Designing a minibinder against SecB

The target is the preprotein translocase subunit SecB from the Rhizobium/Agrobacterium group.

Target sequence: MMAKARKRQTNPQELSDEAKLYNQVVACAELGNIQLIHINFDVQPRYFLEEPDDEEQANLGYEISVDETHYDPGEGMAACMMSFDVSAGDSQGAALQCKAKYAVSYRIGEVCNEQAVETFLRRVGVFACYPYFRGLFAQIDWAANTHLPPLPIHKESRGKKSFPGEADSEQATLADA

Starting binder sequence: MFSFAERLLINEGFDFIFAFLQTDENEAYFEIEYDGYIYEFTAYIDDDGSRYRLFVRRTKASN

The two are predicted to dock like this:
């Protein structure tokens, strides 16, 4: 099953109280700093062996963790730690591991609900920090000649929310083509 | 090591499965058969959104 339908009510109250509190954070939060505080890259020589077996499996995985969230309303500051882990290997286990940790901080311009700030850090903080790690990982992968797939691009809804009308509108009004 | 074609396939597979990670289940899954191999993709996110995991396993197709 690819995805399950969400039973989101579209009643007269268009936003829940949770959503209103979250939107307050989004409106007043500004990224402060993204600081790499730990990086480790370890590749074993067997990763480079070029003799695949018909029964040989290959594994690739990555994990993003958000932890140690903190909100100080008096100082108007929120922060978290973000960890990235990329591993690649075979039936014998991991032959390559890349681990990184970032400290991410935001200035919060108004006093906000603590849970809403935490949710913001987990969602928006990940989007802010991920491109930093993706760039770092791509450079390490290139330098080590490990030929790993690029980390996925987190696709924002570029035109998705305007997608149906945009396509028809463009075709109907296009005079330059 | 992964070929250029495999890297593109895996990148697209991760993008695809990641879009479905927000299910009521804590895992999403699909697989693709390509060039004699099966590529099994899994994705996981925990209940509070504190951990995201994407994984692919390549194995030789049985036939």
């Amino acid at each position: 099953m690819m995805a399950k339908a969400r039973k989101r009510q579209t009643n007269p109250q268009e936003l829940s109280d949770e959503a209103k509190l979250y939107n307050q954070v989004v409106a007043c939060a500004e990224l402060g700093n993204i600081q790499l505080i730990h990086i480790n890259f370890d590749v074993q020589p067997r990763y480079f062996l070029e003799e695949p077996d018909d029964e040989e499996q290959a594994n690739l995985g990555y994990e993003i963790s958000v932890d140690e969230t903190h909100y100080d309303p008096g100082e108007g500051m929120a922060a978290c730690m973000m960890s990235f882990d990329v591993s690649a290997g075979d039936s014998q286990g991991a032959a390559l591991q890349c681990k990184a940790k970032y400290a991410v901080s935001y200035r919060i311009g108004e006093v906000c609900n603590e849970q809403a700030v935490e949710t913001f850090l987990r969602r928006v903080g990940v989007f802010a920090c991920y491109p930093y790690f993706r760039g770092l990982f791509a450079q390490i992968d290139w330098a080590a000649n490990t030929h790993l797939p690029p980390l996925p691009i987190h696709k924002e809804s570029r035109g998705k929310k305007s997608f149906p009308g945009e396509a028809d509108s463009e075709q109907a009004t296009l005079a330059d083509a | 090591m992964f070929s250029f074609a495999e890297r593109l396939l895996i990148n697209e597979g991760f993008d695809f499965i990641f879009a479905f990670l927000q299910t009521d289940e804590n895992e999403a899954y699909f697989e693709i058969e390509y060039d004699g191999y099966i590529y099994e993709f899994t994705a996981y996110i925990d209940d509070d959104g504190s951990r995201y995991r994407l994984f692919v396993r390549r194995t030789k197709a049985s036939n």

Every structure and binding effect here is a computer prediction, not a measurement.

Trial 1. Problem: The starting binder is our first reference, the design to beat. Would substituting D to S at position 15 and L to F at position 54 likely compromise its hold? Solution: Unlikely; the predicted hold tightens. On the binder's third strand, F54 keeps leucine's backbone hydrogen bond and packing with target Y62, now offering an aromatic ring. On its helix, S15 grazes target P152, where aspartate also brushes I153 and K155. The pose shifts, and either substitution could be responsible. Both enter the reference.

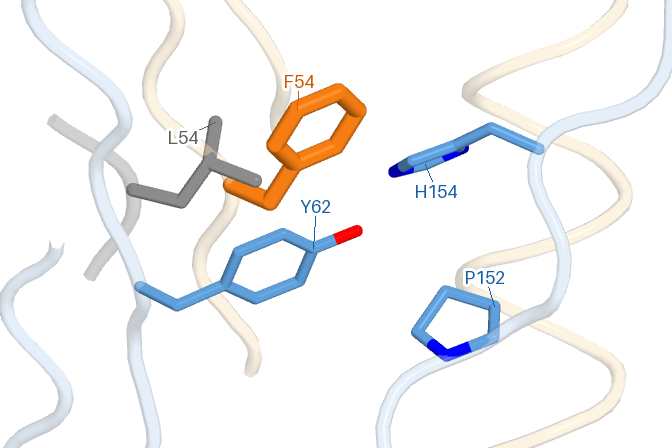
L to F at position 54 near target Y62, P152 and H154, with the old side chain gray, the new one orange and target residues blue. The close-ups each come from a single predicted structure, whose polar contacts are dashed; the description keeps to bonds found in a majority of the models.

Trial 2. Problem: With A to I at position 19 and E to D at position 25, is the binder stronger or weaker than the reference? Solution: Weaker, by prediction. Helix residue 19 trades a faint touch on target F163 for packing against R158, while loop residue 25 remains without a steady partner. The binder moves and its F16 leaves target F163, though no single cause stands out.

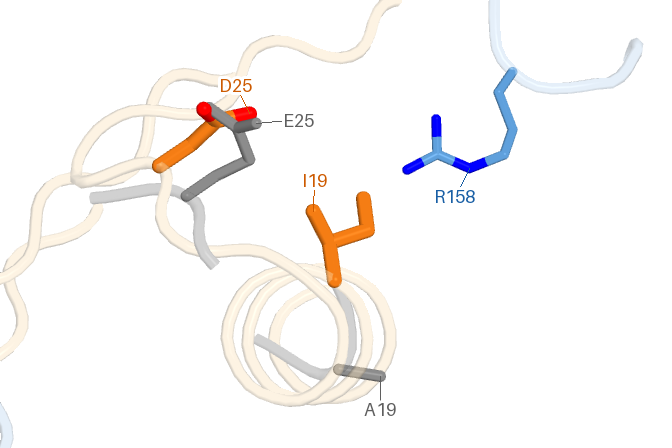
A to I at position 19 and E to D at position 25, with target R158 and the old binder overlaid on the new pose.

Trial 3. Problem: Should N to Q at position 11 with S to D at position 15 be considered a downgrade? Solution: Yes, a predicted downgrade. In the binder's helix, the longer Q11 still rests on target P150 but lacks asparagine's hydrogen bond to that backbone. Binder D15 only skims target P152 and I153. The uncompensated bond loss, the restored charge, or both may be costly.

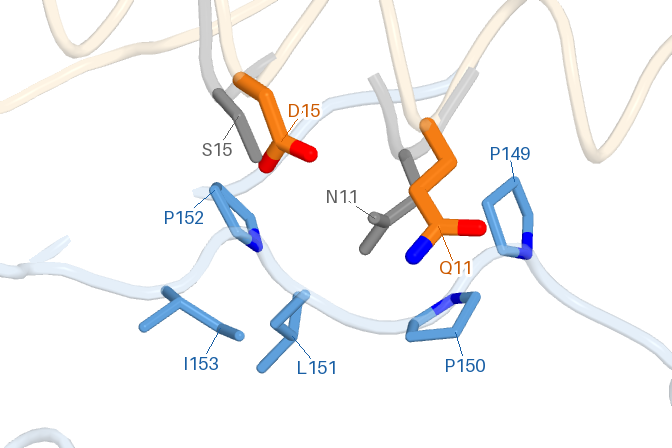
N to Q at position 11 and S to D at position 15, beside target P149 through I153.

Trial 4. Problem: True or false: F to P at position 16 with F to Y at position 55 changes binding very little. Solution: False; predicted binding deteriorates sharply. Binder P16 still meets target F163, but proline lacks a backbone amide hydrogen and may distort the helix. Strand residue 55 moves from target N59 and L60 to G61. Binder F2 and F14 lose target P149 and L60 respectively, although binder Q22 gains a hydrogen bond to target H154.

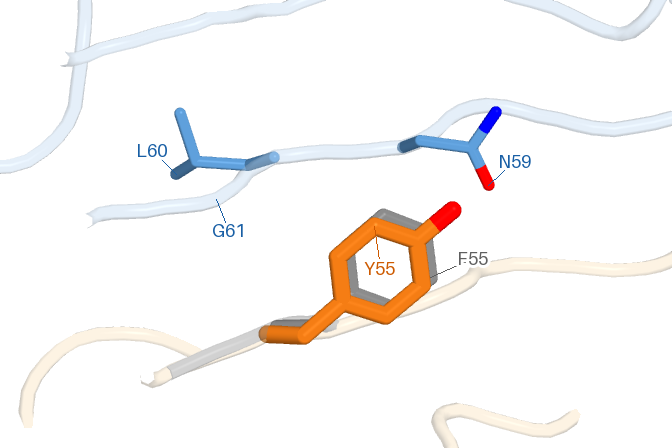
F to Y at position 55, beside target N59, L60 and G61.

Trial 5. Problem: Would I to F at position 10, E to Y at position 25 and D to N at position 48 likely loosen the binder's hold? Solution: Yes, the modelled hold loosens. Binder residue 10 now reaches target L60 as well as P149, residue 25 finds target A5, R6 and K7, and residue 48 still grazes target R122. Despite these and other gains, the shifted binder loses contacts, including the hydrogen bond from its N11 to target P150. Added contacts need not repay displaced ones.

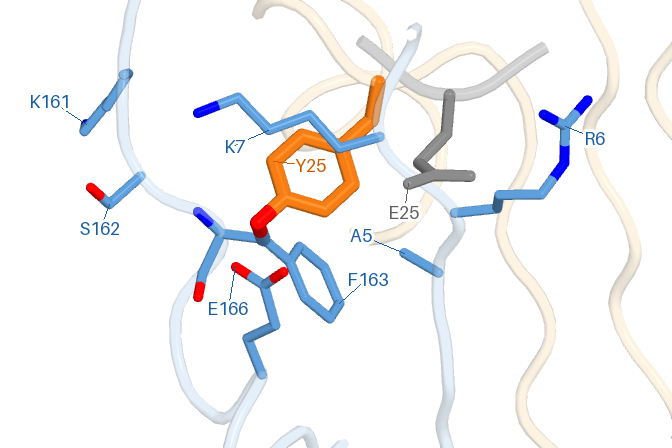
E to Y at position 25, with target residues including A5, R6, K7 and F163.

Trial 6. Problem: Do Y to F at position 34, F to L at position 54 and F to M at position 55 make a stronger binder or a weaker one? Solution: A weaker one is predicted. Binder residue 34 loses a marginal contact with target L174, and binder L54 stays paired with target Y62. Binder M55 merely brushes target L60 and G61, whereas phenylalanine sits against N59 and L60. Removing neighboring rings from the third strand plausibly thins its packing.

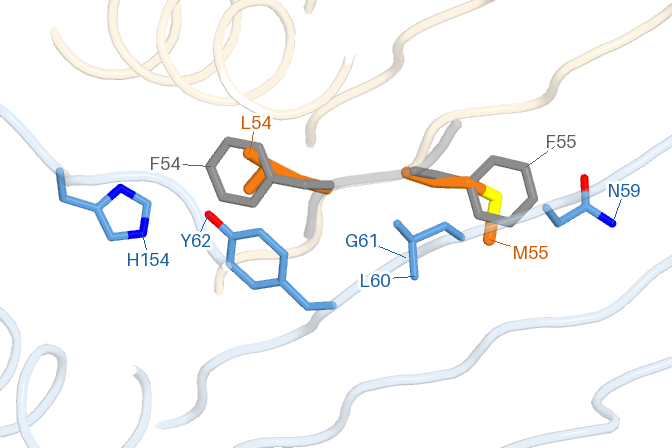
F to L at position 54 and F to M at position 55, with target N59 through Y62 and H154.

Trial 7. Problem: Is a variant with L to Y at position 21, E to R at position 31 and R to L at position 58 a downgrade? Solution: Yes, a large computed downgrade. In the reference, L21 and E31 have no lasting target contact, while R58 lies against target A58 and pairs with its backbone. The variant cannot be placed reliably, so its contacts offer no explanation.

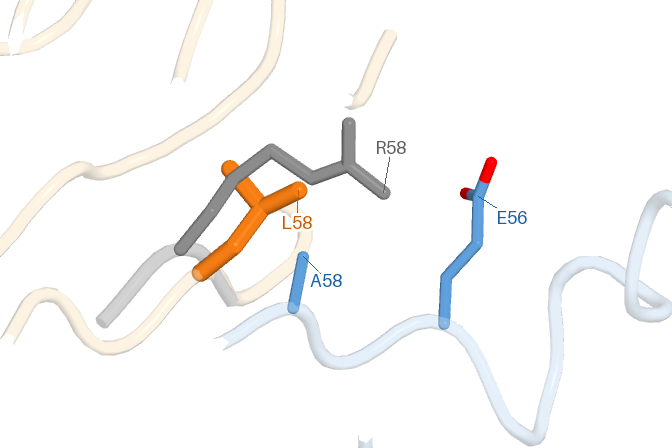
R to L at position 58 near target E56 and A58, with the variant overlaid on the reference pose.

Trial 8. Problem: True or false: L to A at position 9 with A to M at position 19 leaves binding much as it is. Solution: False; modelled binding falls steeply. Shortening helix residue 9 removes its packing against target L174, and residue 19 loses its light touch on target F163. The repositioned binder brings its K60 against target D54, apparently a poor exchange for those nonpolar contacts.

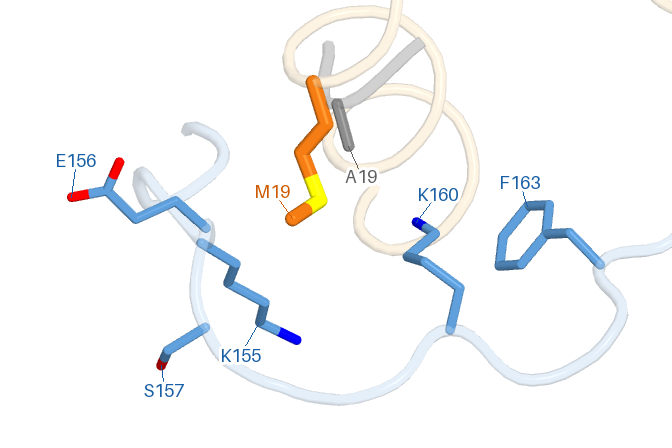
A to M at position 19, with target K155, E156, S157, K160 and F163.

Trial 9. Problem: Would M to N at position 1, I to Y at position 32 and G to E at position 49 likely compromise the hold? Solution: Yes, it is expected to weaken. Binder M1 nestles against target Y47, F48 and H147, whereas the shorter, polar asparagine only skims Y47 and E51. Binder Y32 grazes target P164, and binder E49 gains a salt bridge to target R123. Lost packing, at position 1 and between binder N11 and target P150, may outweigh that gain.

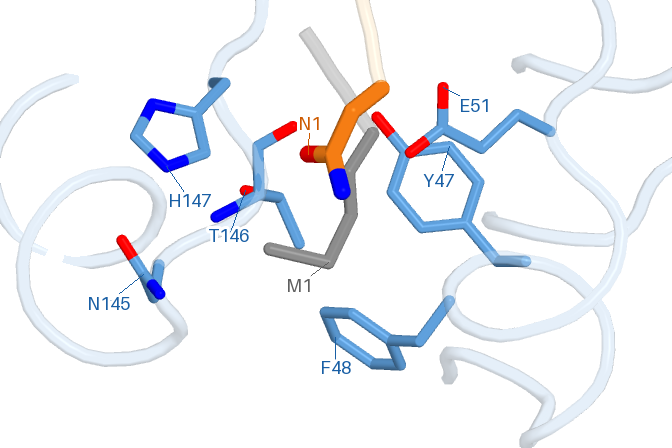
M to N at position 1, near target Y47, F48, E51 and H147.

Trial 10. Problem: Which better describes a binder with R to L at position 7, N to Y at position 11 and Q to E at position 22: stronger or weaker? Solution: Weaker, as modelled. Binder L7 retains arginine's contacts with target H147, L148 and P149, and binder residue 22 remains peripheral. Binder Y11 spreads across target P150, L151 and P152 but gives up the hydrogen bond to P150, suggesting that bulk cannot replace a polar interaction here.

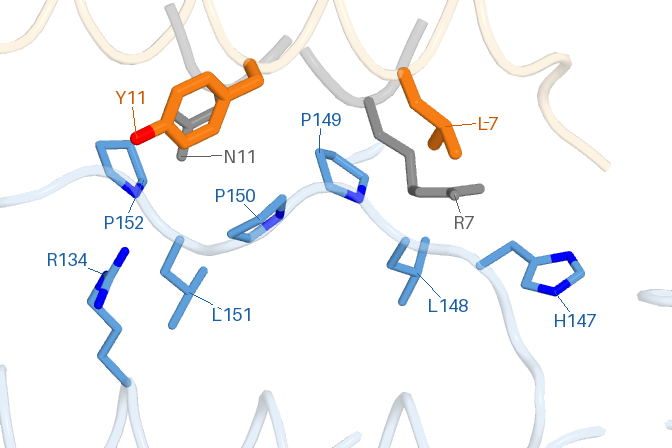
N to Y at position 11 and R to L at position 7, with target R134 and H147 through P152.

Trial 11. Problem: Should E to N at position 25 with Y to F at position 34 count as a downgrade? Solution: No, the prediction is essentially a lateral move. Binder residue 25 has no stable partner either way, and residue 34 sheds only a glancing contact with target L174. Binder F16 also leaves target F163, so that loss is not always costly. The reference stays unchanged.

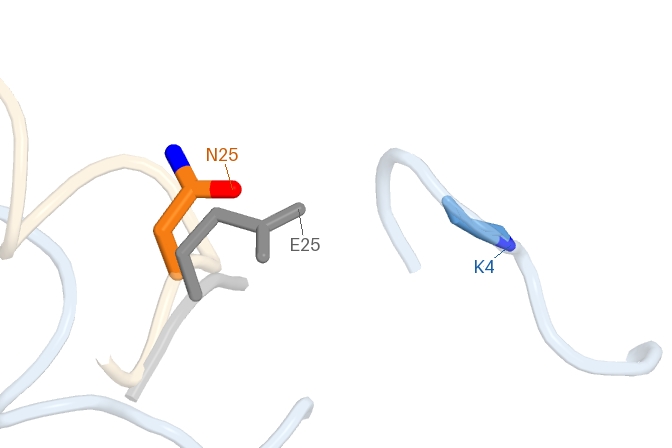
E to N at position 25, with target K4.

Trial 12. Problem: True or false: F to Y at position 18, D to Q at position 48 and F to Y at position 54 hardly alter binding. Solution: False; computed binding deteriorates greatly. In the reference, F18 contacts target M1 and H154, D48 grazes target R122, and F54 pairs with target Y62. The variant has no dependable pose. Burying an added hydroxyl without a partner could be costly, but that is conjecture.

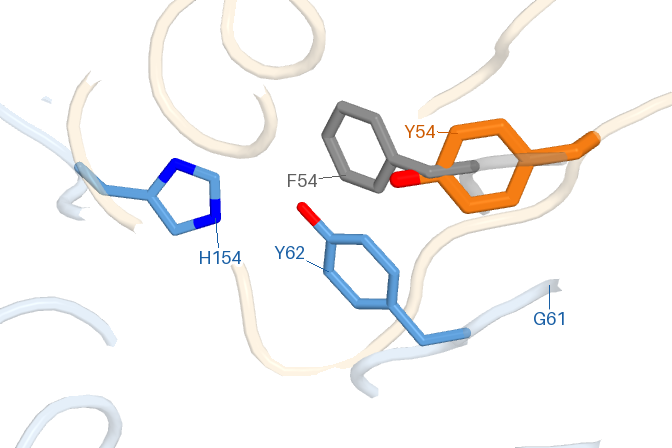
F to Y at position 54 near target G61, Y62 and H154, with the variant overlaid on the reference pose.

Trial 13. Problem: Would L to H at position 9 with Q to D at position 22 likely weaken the binder's grip? Solution: Yes, a weaker grip is predicted. Binder D22 turns glutamine's fleeting contacts into a hydrogen bond with target H154, but binder H9 loses leucine's packing against target L174. Together with trial 8, this suggests that position 9 prefers a sizeable hydrophobic side chain.

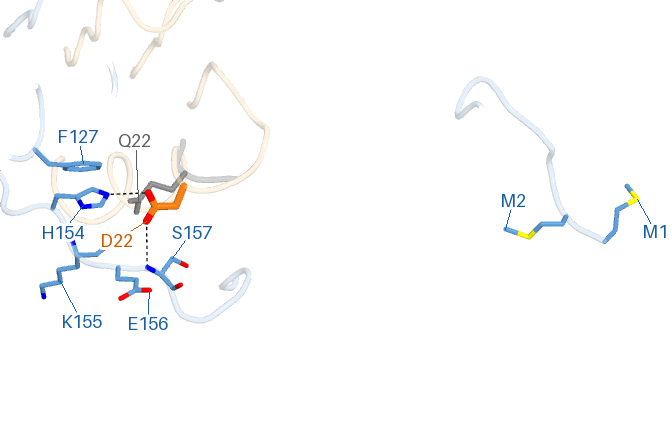
Q to D at position 22, with target residues including F127 and H154 through S157.

Trial 14. Problem: Do Y to H at position 52 and V to L at position 56 give a stronger or a weaker binder? Solution: A weaker one, by computation. These strand positions keep their backbone bonds to target I64 and L60 respectively, and the leucine still leans on L60. However, binder H52 lacks tyrosine's packing against target I64 and V126, and binder N11 slips off target P150. These losses may outweigh a salt bridge gained between binder R53 and target E63.

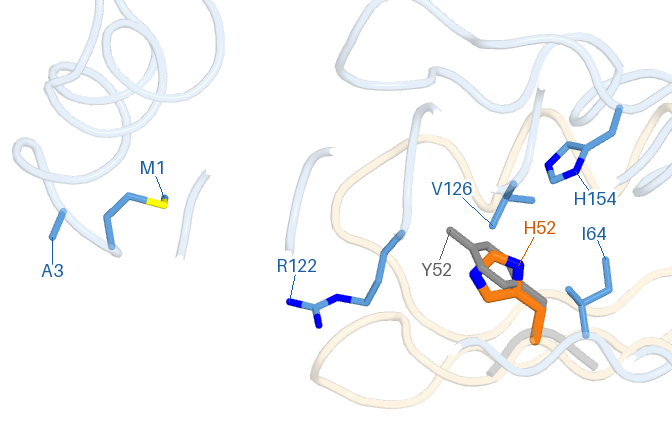
Y to H at position 52, with target residues including I64, R122 and V126.

Trial 15. Problem: Is combining F to W at position 18, D to S at position 48 and F to Y at position 54 a downgrade? Solution: Yes, a severe predicted downgrade. No trustworthy pose shows what becomes of the old contacts with target M1, H154, R122 and Y62. Binder Y54 is shared with trial 12 and is therefore suspect, although both trials also alter positions 18 and 48.

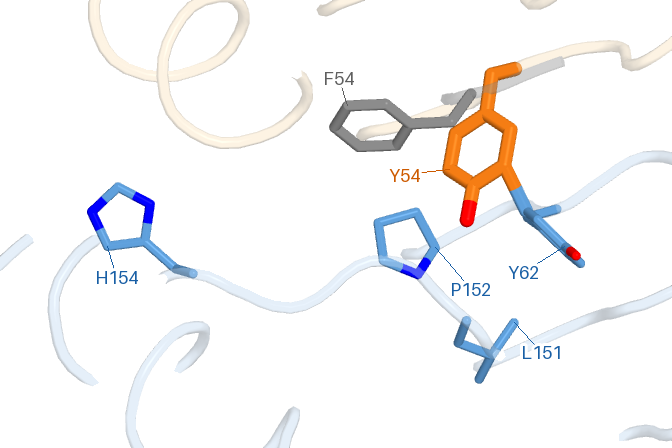
F to Y at position 54, with target Y62, L151, P152 and H154.

Trial 16. Problem: True or false: N to E at position 11, F to W at position 18 and I to R at position 45 change binding very little. Solution: False; predicted binding improves. Binder E11 stays against target P150 and exchanges asparagine's hydrogen bond for a salt bridge with target R134. The larger ring of binder W18 leaves target M1, keeps H154 and adds I64, Y130 and P152. Binder residue 45 has no steady contact before or after. As the pose shifts, binder S15 hydrogen-bonds to the target's I153 backbone and binder Q22 to target H154, while binder Y52 loses its packing against target I64. Charge pairing and broader aromatic packing may both help, though neither is isolated. All three substitutions enter the reference.

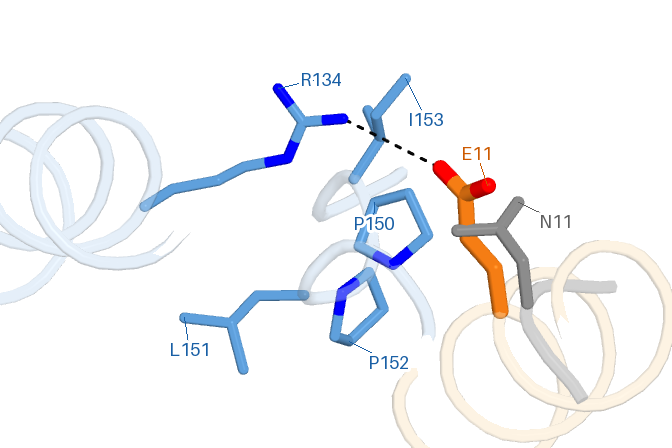
N to E at position 11, with target R134 and P150 through I153.

Trial 17. Problem: Would R to L at position 7, F to M at position 16 and F to M at position 55 likely compromise the new reference's hold? Solution: Yes, the predicted hold suffers badly. Binder residue 7 loses target H147, residue 16 keeps target F163 but loses K161 and S162, and residue 55 moves from target N59 to G61. Binder W18 gains target F127, but binder E11 loses its salt bridge and binder F14 leaves target L60. The cost seems spread across the interface.

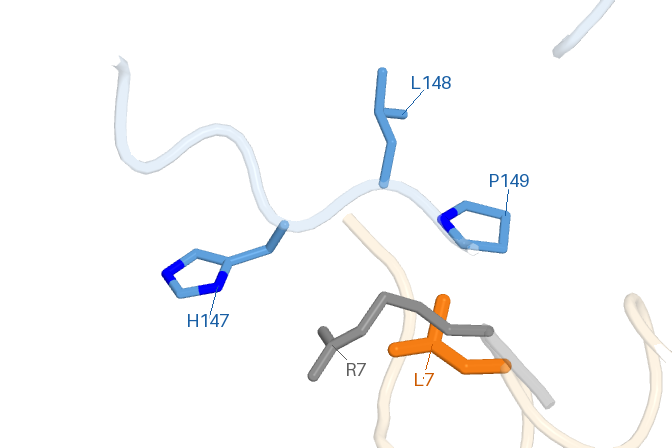
R to L at position 7, beside target H147, L148 and P149.

The best design comes from trial 16 and is predicted to bind far better than the start. It carries N to E at position 11, D to S at 15, F to W at 18, I to R at 45 and L to F at 54.

Final binder sequence: MFSFAERLLIEEGFSFIWAFLQTDENEAYFEIEYDGYIYEFTAYRDDDGSRYRFFVRRTKASN

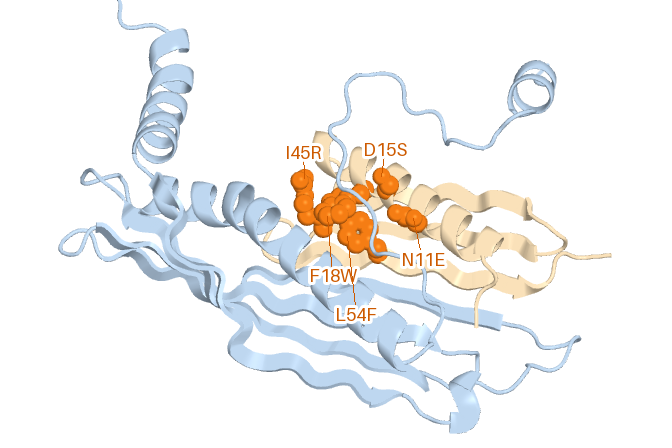
The final complex, with the target pale blue, the binder pale orange and side chains that differ from the start as orange spheres.

What does SecB want from a binder? Since substitutions always come in groups here, individual preferences are inferences. The predictions favor a strand whose positions 52, 54, 56 and 58 pair with the backbone of target I64, Y62, L60 and A58, carrying aromatic side chains at binder Y52, F54 and F55. They also favor a helix along target H147 to H154, with arginine at 7, an acid at 11 facing target R134, phenylalanine at 14 and 16, a broad aromatic at 18, and hydrogen-bonding serine and glutamine at 15 and 22. Hydrophobic side chains suit binder positions 1 and 9, which finish against target Y47 and F163 respectively.

The predictions disfavor variants with proline within the helix, tyrosine at 54, leucine at 7, replacements for phenylalanine at 55, or small or polar residues at 1 and 9. They also argue against gaining peripheral contacts at the expense of the central helix and strand.